# Mutations in an antibody Fv modelled against an NC10 glycosyl transferase family 3 N-terminal domain-containing protein

The target is a glycosyl transferase family 3 N-terminal domain-containing protein from unclassified candidate division NC10, possibly a single domain of it.

Target sequence: MEENGIVELTRDEIVEMIERGAKHRLNMSARQLVEAYRSGRLENPGAVADLLAFASLLLESDPLFVPA

Starting Fv, numbered sequentially along each chain: VH: QVQLQQSGPELVKPGASVKISCKASGYTITSYILSWVKQRPGEGPEWIGRIHPKYGLKSSTGKFKDKATLTADKSSNTAYIHLSSLTSEDSAVYFCARLDSNLSFDYWGQGTTLTVSS VL: DIQMTQSPASLSASVGEAVTITCRLSENTNGFVAWYQQKQGKSPQLLVYRASDLEEGVPSRFSGSGSGTQFSLKINSLQPEDFGTYYCQHWSLFSITFGGGTKLEIK

This is the structural model for those sequences.
């Protein structure tokens, strides 16, 4: 797109990218990944550092970060 | 060899705006999240915010939300920070830094000194 | 926000000595803690990532350790080039914070 030569992603697209990566690598949902990260229960957080980086770009108030 | 080359020092008056550039070489800027960091003399670094140049996604701390605007231009392989409504509190060295796959900053620009002088 | 308390703020030591610098976090960061060396007038340089992994090219006399809320950088057998300022840093989803620094000087 014309704004900075950068293609914008929606919140849902970001979550879908996280969801697919977490499912493929860890058999987790995006929510399960975030929960495991925040509780300190990820054994190898380096293996999903890219997914955590994507999550870090969402609003802190995003439903992904709020308990169901 | 990866390098982040920043624009030169800036001397500006209060109330003005400034745009600092960070040109990457040795890699494609769209491949990594890039952060900006402020450091006053004698103080530790302070994180301003981040941008993912491929997707245009950015976030910053509340302190810098209205002060700093992060942009990137993939055609020139360059990221930018725009600082507005400058005061003496904004005088510092500003660094760009690349976030690696270990969530650490493996490469840093050389820094850009900003002096806001009345 | 996660707070980092780095200690000591300054440290004098002789070449050949060993030193330890610590950082304490206000909460667990899942181990995404890094250590940087900064020479006066220069940008920081990465030494240790993920609390204990040594960056390529960094001498083995540097080591990082810790988990939970307390992390340390140890430098064994100090060399002349090791004097400068050291910073810890954490990464979390919504917070990237640096310690206040430790200035390491020649005794």
């Amino acid at each position: 797109m014309e704004e900075n030569g950068i293609v914008e992603l929606t919140r849902d697209e970001i979550v879908e990218m996280i969801e697919r990566g977490a499912k493929h690598r860890l058999n987790m949902s995006a929510r399960q990944l975030v929960e495991a990260y925040r509780s300190g229960r990820l054994e190898n957080p380096g293996a999903v550092a890219d997914l955590l980086a994507f999550a870090s770009l969402l609003l802190e108030s995003d439903p992904l970060f709020v308990p169901a | 060899q990866v390098q982040l080359q920043q624009s030169g020092p800036e001397l500006v008056k209060p109330g003005a705006s400034v745009k600092i550039s960070c040109k990457a070489s040795g890699y494609t800027i769209t491949s990594y999240i890039l952060s900006w960091v402020k450091q006053r003399p004698g103080e530790g670094p302070e994180w301003i915010g981040r941008i993912h140049p491929k997707y245009g996604l950015k976030s910053s701390t509340g302190k810098f939300k209205d002060k700093a605007t992060l942009t990137a231009d993939k055609s020139s392989n360059t990221a930018y920070i725009h600082l507005s409504s400058l005061t003496s509190e904004d005088s510092a060295v500003y660094f760009c830094a690349r976030l690696d796959s270990n969530l650490s900053f493996d490469y840093w620009g050389q820094g850009t000194t900003l002096t806001v002088s009345s | 926000d996660i707070q980092m308390t780095q200690s000591p703020a300054s440290l004098s030591a002789s070449v050949g000595e060993a030193v330890t610098i610590t950082c304490r976090l206000s909460e667990n960061t899942n181990g995404f803690v890094a250590w940087y060396q900064q020479k006066q007038g220069k940008s920081p340089q990465l030494l240790v990532y993920r609390a204990s992994d040594l960056e390529e090219g960094v001498p083995s006399r540097f080591s990082g350790s810790g988990s939970g809320t307390q992390f340390s950088l140890k430098i064994n057998s100090l060399q002349p080039e090791d004097f400068g300022t050291y910073y810890c840093q954490h990464w979390s989803l919504f917070s990237i914070t640096f310690g206040g620094g430790t200035k390491l000087e020649i005794k």

All structures and outcomes described here come from computation, with no affinity measured.

## Trial 1: VH L103Q

VH L103Q, in CDR-H3, is predicted to diminish binding relative to the starting Fv, which remains the template. The leucine rests against A49 in a target helix, whereas glutamine forms a hydrogen bond to that residue's backbone. The new bond probably fails to repay the loss of nonpolar contact and the cost of removing water from an amide.

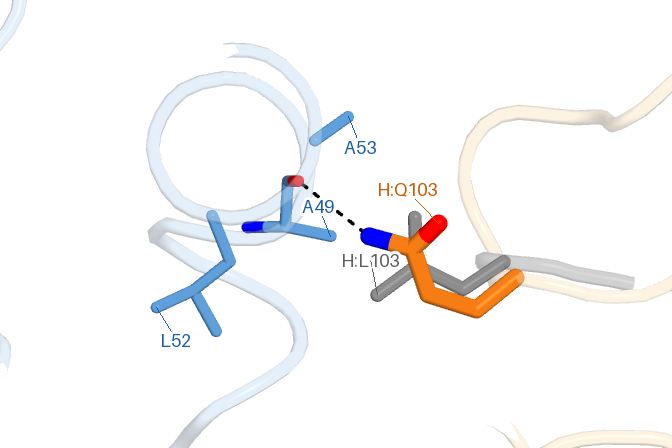
VH L103Q beside target A49, L52 and A53, with the old side chain in gray, the new one in orange and target residues in blue. Throughout, dashed lines are the polar contacts of just the one model drawn; the text follows the consensus of the predictions, so the two can differ.

## Trial 2: VH I33F

Predicted affinity is higher with VH I33F, in CDR-H1. Isoleucine contacts target A53, and phenylalanine keeps that contact while extending to target L57. Elsewhere, VL F32 gains contact with target A49. The broad aromatic ring plausibly covers more of this hydrophobic helical surface than isoleucine can. This variant becomes the template.

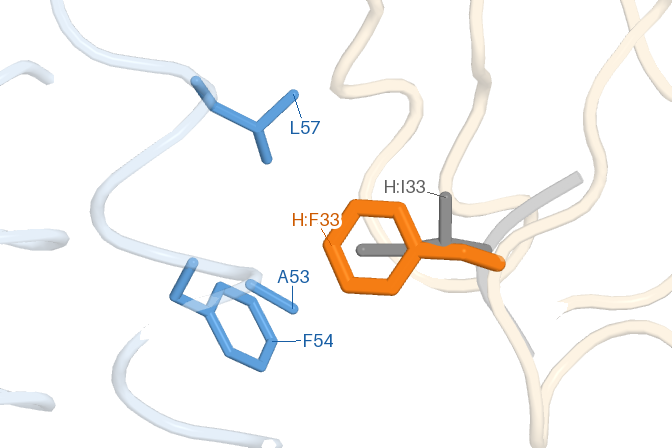
VH I33F with target A53, F54 and L57.

## Trial 3: VH G56T

VH G56T, in CDR-H2, leaves predicted affinity essentially unchanged. Glycine only grazes target I6 and V7, while threonine makes firmer contact with I6. Meanwhile VL F32 loses its contact with target Y37. The local gain may be offset by this loss, or may simply be too small to matter. The template keeps its glycine.

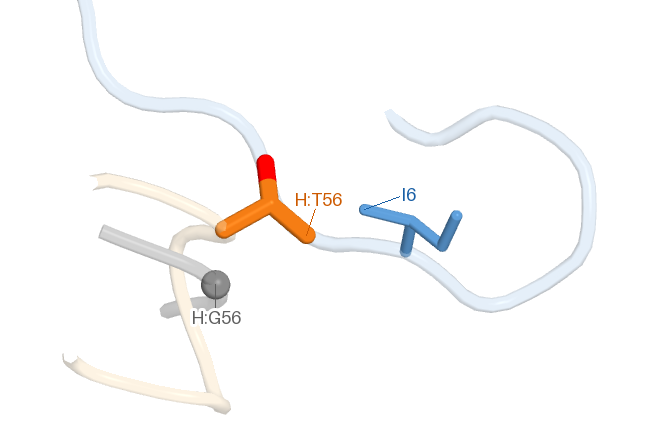
VH G56T next to target I6.

## Trial 4: VL F94M

The CDR-L3 variant VL F94M is expected to be a weaker binder and is not retained. Both side chains lie against target E60 and F65. VL N30 gains a hydrogen bond to the backbone of target R38, and VL F32 loses contact with target A49. Although methionine reaches the same partners, its flexible chain may fit them less well than a rigid, flat ring.

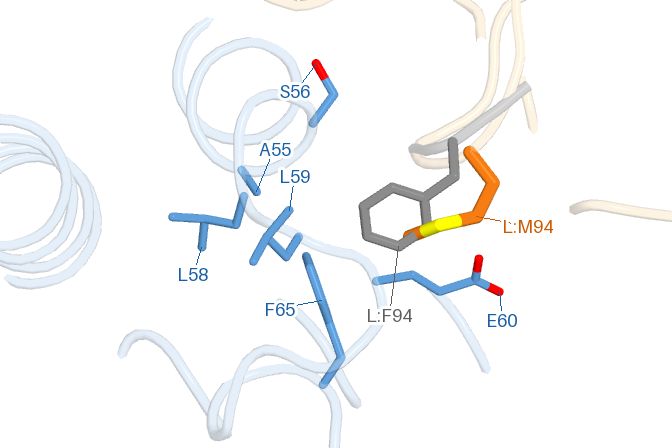
VL F94M with target A55, S56, L58, L59, E60 and F65.

## Trial 5: VL F32N

VL F32N, in CDR-L1, is expected to reduce affinity sharply, so the template stands. Phenylalanine spans target Y37, P45, A49 and L52, but asparagine makes only glancing contact with Y37 and P45. VL L93 also loses contact with target Y37, while VL F94 gains target S56. A short, polar side chain apparently leaves much of this hydrophobic patch uncovered.

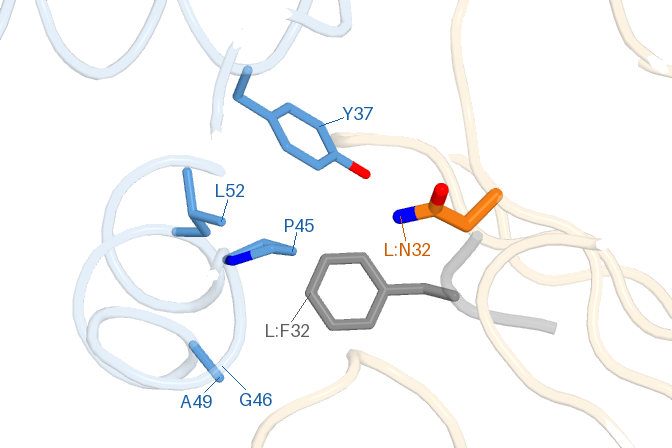
VL F32N with target Y37, P45, G46, A49 and L52.

## Trial 6: VH L57V

With VH L57V, in CDR-H2, predicted binding stays about the same. Valine preserves the leucine's contacts with target L9, I14 and L57 but no longer reaches F54. Across the interface, VL N30 trades side-on contact with target Y37 for a hydrogen bond from its own backbone, VL L93 gains target R38, and VL F32 loses target Y37 and A49. The site seems to tolerate a smaller aliphatic residue, but the template retains leucine.

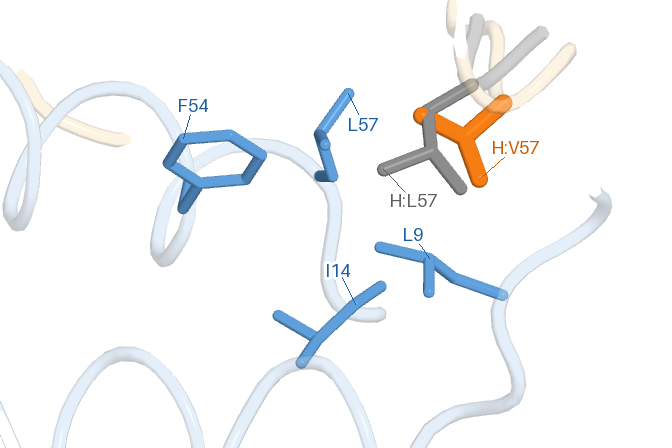
VH L57V with target L9, I14, F54 and L57.

## Trial 7: VH K58T

VH K58T, also in CDR-H2, is predicted to boost binding and is carried forward. Lysine only brushes target L57, and threonine has no persistent contact with the target. The differences lie elsewhere: VH K54 and VH Y55 gain contact with target V7, VL N30 gains target G40, and VL F32 loses target Y37. The benefit is therefore likely to be indirect, perhaps through a CDR-H2 conformation that better meets the target's N-terminal loop.

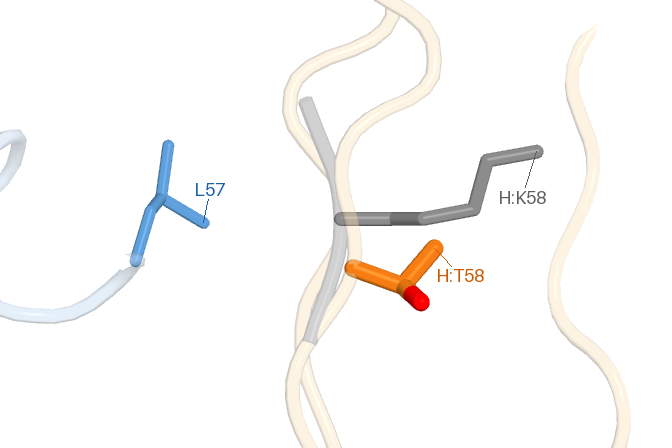
VH K58T near target L57.

## Trial 8: VH L57F

Predicted affinity is much lower with VH L57F, and the mutation is dropped. In the current template the leucine contacts target L9 and L57, whereas phenylalanine contacts I14 and L57. VH K54 loses target V7, and hydrogen bonds disappear between VL N30 and the target L42 backbone and between the VL L93 backbone and target Y37. Since valine is tolerated here, the likely problem is bulk, with the ring shifting the Fv enough to disturb both chains.

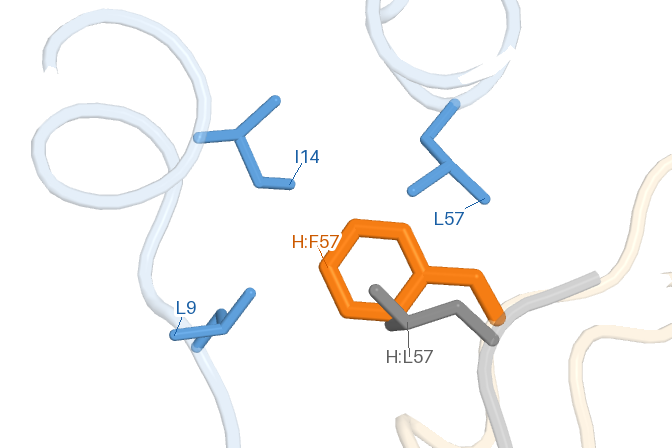
VH L57F with target L9, I14 and L57.

## Trial 9: VL F94H

VL F94H is expected to reduce affinity, leaving the template as it is. Histidine retains the contacts with target E60 and F65, but the backbone of neighbouring VL L93 loses its hydrogen bond to target Y37. Histidine is flat but smaller and more polar than phenylalanine. Taken with the methionine result, this suggests that the position benefits from ring shape and hydrophobicity together.

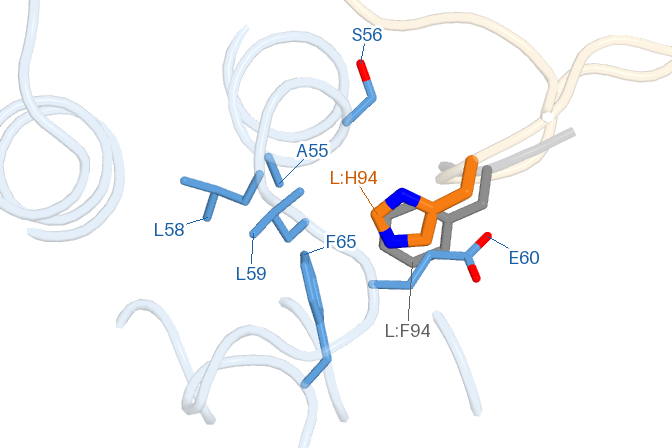
VL F94H with target A55, S56, L58, L59, E60 and F65.

## Trial 10: VL L93A

VL L93A, in CDR-L3, is expected to be a far weaker binder and is set aside. The leucine sits among target Y37, L52, A55, S56 and F65, with its backbone hydrogen-bonded to Y37. The alanine variant cannot be placed reliably on the target, so its contacts are unknown. A methyl group is presumably too small to fill this largely hydrophobic site.

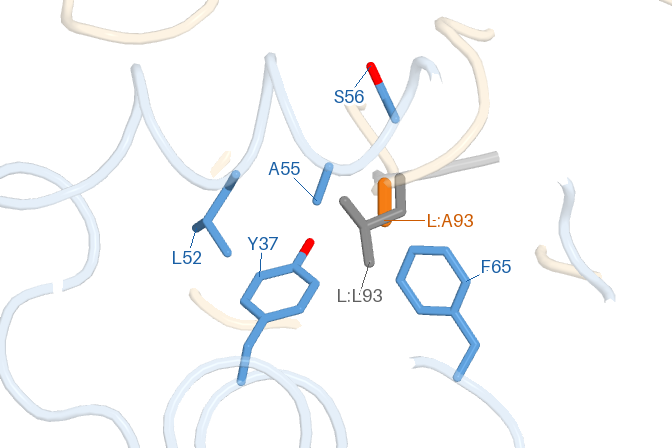
VL L93A with target Y37, L52, A55, S56 and F65.

## Trial 11: VL S92G + L93I

Together, VL S92G + L93I are predicted to boost binding, and both enter the template. VL position 92 only skims target Y37, whether serine or glycine. Isoleucine at VL position 93 keeps the backbone hydrogen bond to target Y37 and the contacts with Y37, A55, S56 and F65, while giving up L52.

Interactions around target S56 also rearrange: VH R50 gains close contact with it, VH S59 forms a hydrogen bond to its backbone, and VL W91 loses contact with it. Glycine's flexibility and isoleucine's branching could each help reseat CDR-L3, but neither mutation is tested alone, so the gain belongs to the pair.

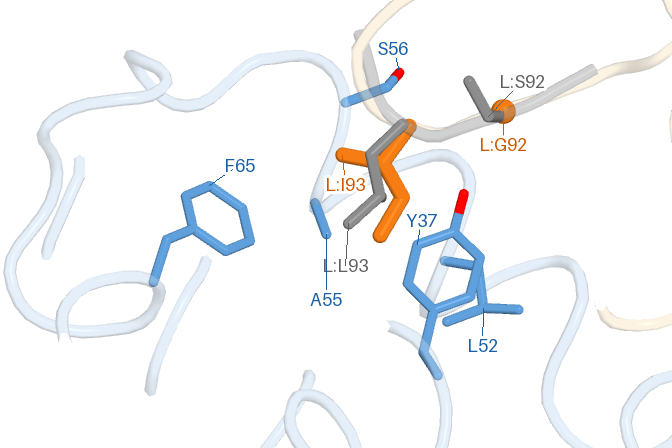
VL S92G + L93I with target Y37, L52, A55, S56 and F65.

## Trial 12: VH L103I

VH L103I is expected to reduce affinity and is not adopted. Isoleucine contacts target A49 as leucine does, and VL F94 gains target L59. However, both VH R50 and VH S59 lose their hydrogen bonds to the target S56 backbone. Branching closer to the main chain may alter how VH sits on the helix. With glutamine also disfavored, the site appears sensitive to shape as well as polarity.

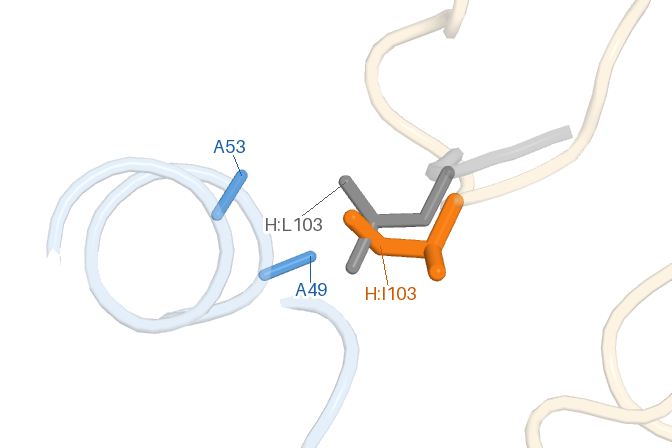
VH L103I with target A49 and A53.

## Trial 13: VH S101M

VH S101M, in CDR-H3, has no appreciable effect on predicted binding. Serine and methionine alike make only marginal contact with target A49, and the rest of the interface is unaltered. Extra hydrophobic length seems to offer little where it does not settle against the target. The template keeps serine.

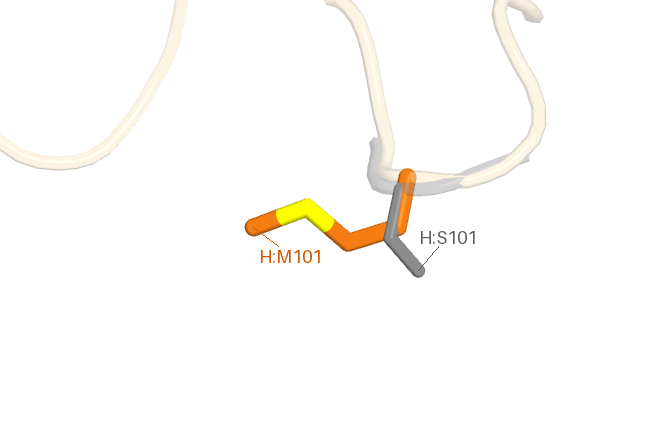
VH S101M, with no target residue near enough to be drawn.

## Trial 14: VH R50N + P53A

The CDR-H2 combination VH R50N + P53A is predicted to diminish binding greatly, and neither mutation is kept. Arginine lies against target S56 and hydrogen-bonds to its side chain and backbone, whereas the shorter asparagine scarcely reaches it. Neither proline nor alanine at VH position 53 makes lasting target contact. VH K54 also loses target V7, and VH S59 loses its bond to the S56 backbone. Loss of the arginine's interactions is a plausible cause, but removing proline may also loosen the loop, and the effects cannot be separated.

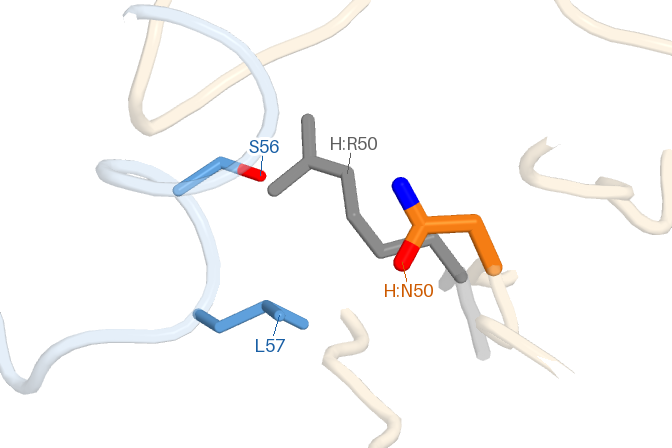
VH R50N, from the R50N + P53A pair, with target S56 and L57.

## Trial 15: VH P53L

Predicted affinity is lower with VH P53L, so proline stays in the template. Neither side chain engages the target consistently, yet adjacent VH K54 loses contact with target V7, as it does in the preceding trial. Proline restricts backbone rotation and may hold CDR-H2 in a shape that presents VH K54 to the target.

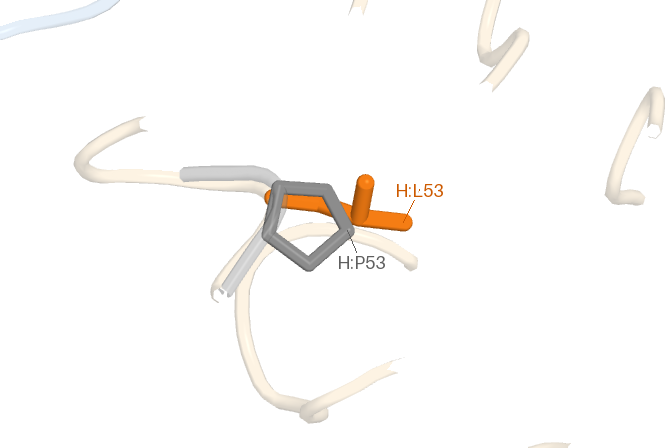
VH P53L, with no target residue within drawing range.

## Trial 16: VL I93T

VL I93T is expected to be a much weaker binder and is not carried forward. Threonine keeps the backbone hydrogen bond to target Y37 and the contacts with A55, S56 and F65, but exchanges nonpolar contact with Y37 for a side-chain hydrogen bond. VL W91 gains contact with target Y37. VH R50 loses its bond to the target S56 backbone, and VH K54 loses both its contact and its backbone-to-backbone hydrogen bond with target V7. As with alanine, the likely shortfall is hydrophobic volume, which a hydroxyl does not replace.

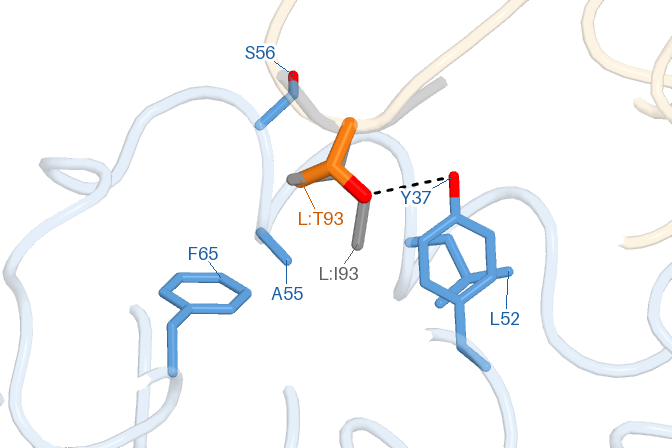
VL I93T with target Y37, L52, A55, S56 and F65.

## Final design

The best design is the template from trial 11, carrying VH I33F + K58T and VL S92G + L93I. Its interface is modelled with confidence, and it is expected to be a much stronger binder than the starting Fv.

Final sequence: VH: QVQLQQSGPELVKPGASVKISCKASGYTITSYFLSWVKQRPGEGPEWIGRIHPKYGLTSSTGKFKDKATLTADKSSNTAYIHLSSLTSEDSAVYFCARLDSNLSFDYWGQGTTLTVSS VL: DIQMTQSPASLSASVGEAVTITCRLSENTNGFVAWYQQKQGKSPQLLVYRASDLEEGVPSRFSGSGSGTQFSLKINSLQPEDFGTYYCQHWGIFSITFGGGTKLEIK

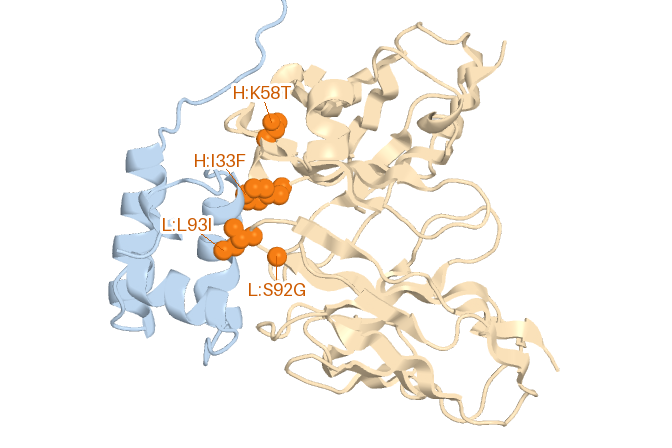
The final complex, with the target in pale blue, the Fv in pale orange and side chains that differ from the start as orange spheres.

## What the predictions favor against this target

The predictions favor well-fitted hydrophobic side chains on the target's helical surface. These are a substantial aliphatic residue at VL 93, against target Y37, A55, S56 and F65, and phenylalanines at VL 32 (target P45, A49 and L52), VL 94 (target R38, E60 and F65) and VH 33 (target A53 and L57). VH 103 does best with leucine against target A49, while VH 57 accepts leucine or valine beside target L9 and L57.

Modelled hydrogen bonds complement this surface, linking VH R50 and VH S59 to target S56, the VH K54 backbone to target V7, and VL N30 to the backbones of target Y37 and L42. VH H52, VH Y55 and VL W91 add aromatic contacts but are never varied. Residues with little direct contact also matter: the predictions favor VH P53, VH T58 and, in combination with VL I93, VL G92.

They disfavor small or polar replacements at the hydrophobic positions, even when a hydrogen bond is gained, as well as phenylalanine at VH 57 and the joint replacement of VH R50 and P53. Added bulk at the peripheral positions VH 56 and VH 101 brings no predicted benefit.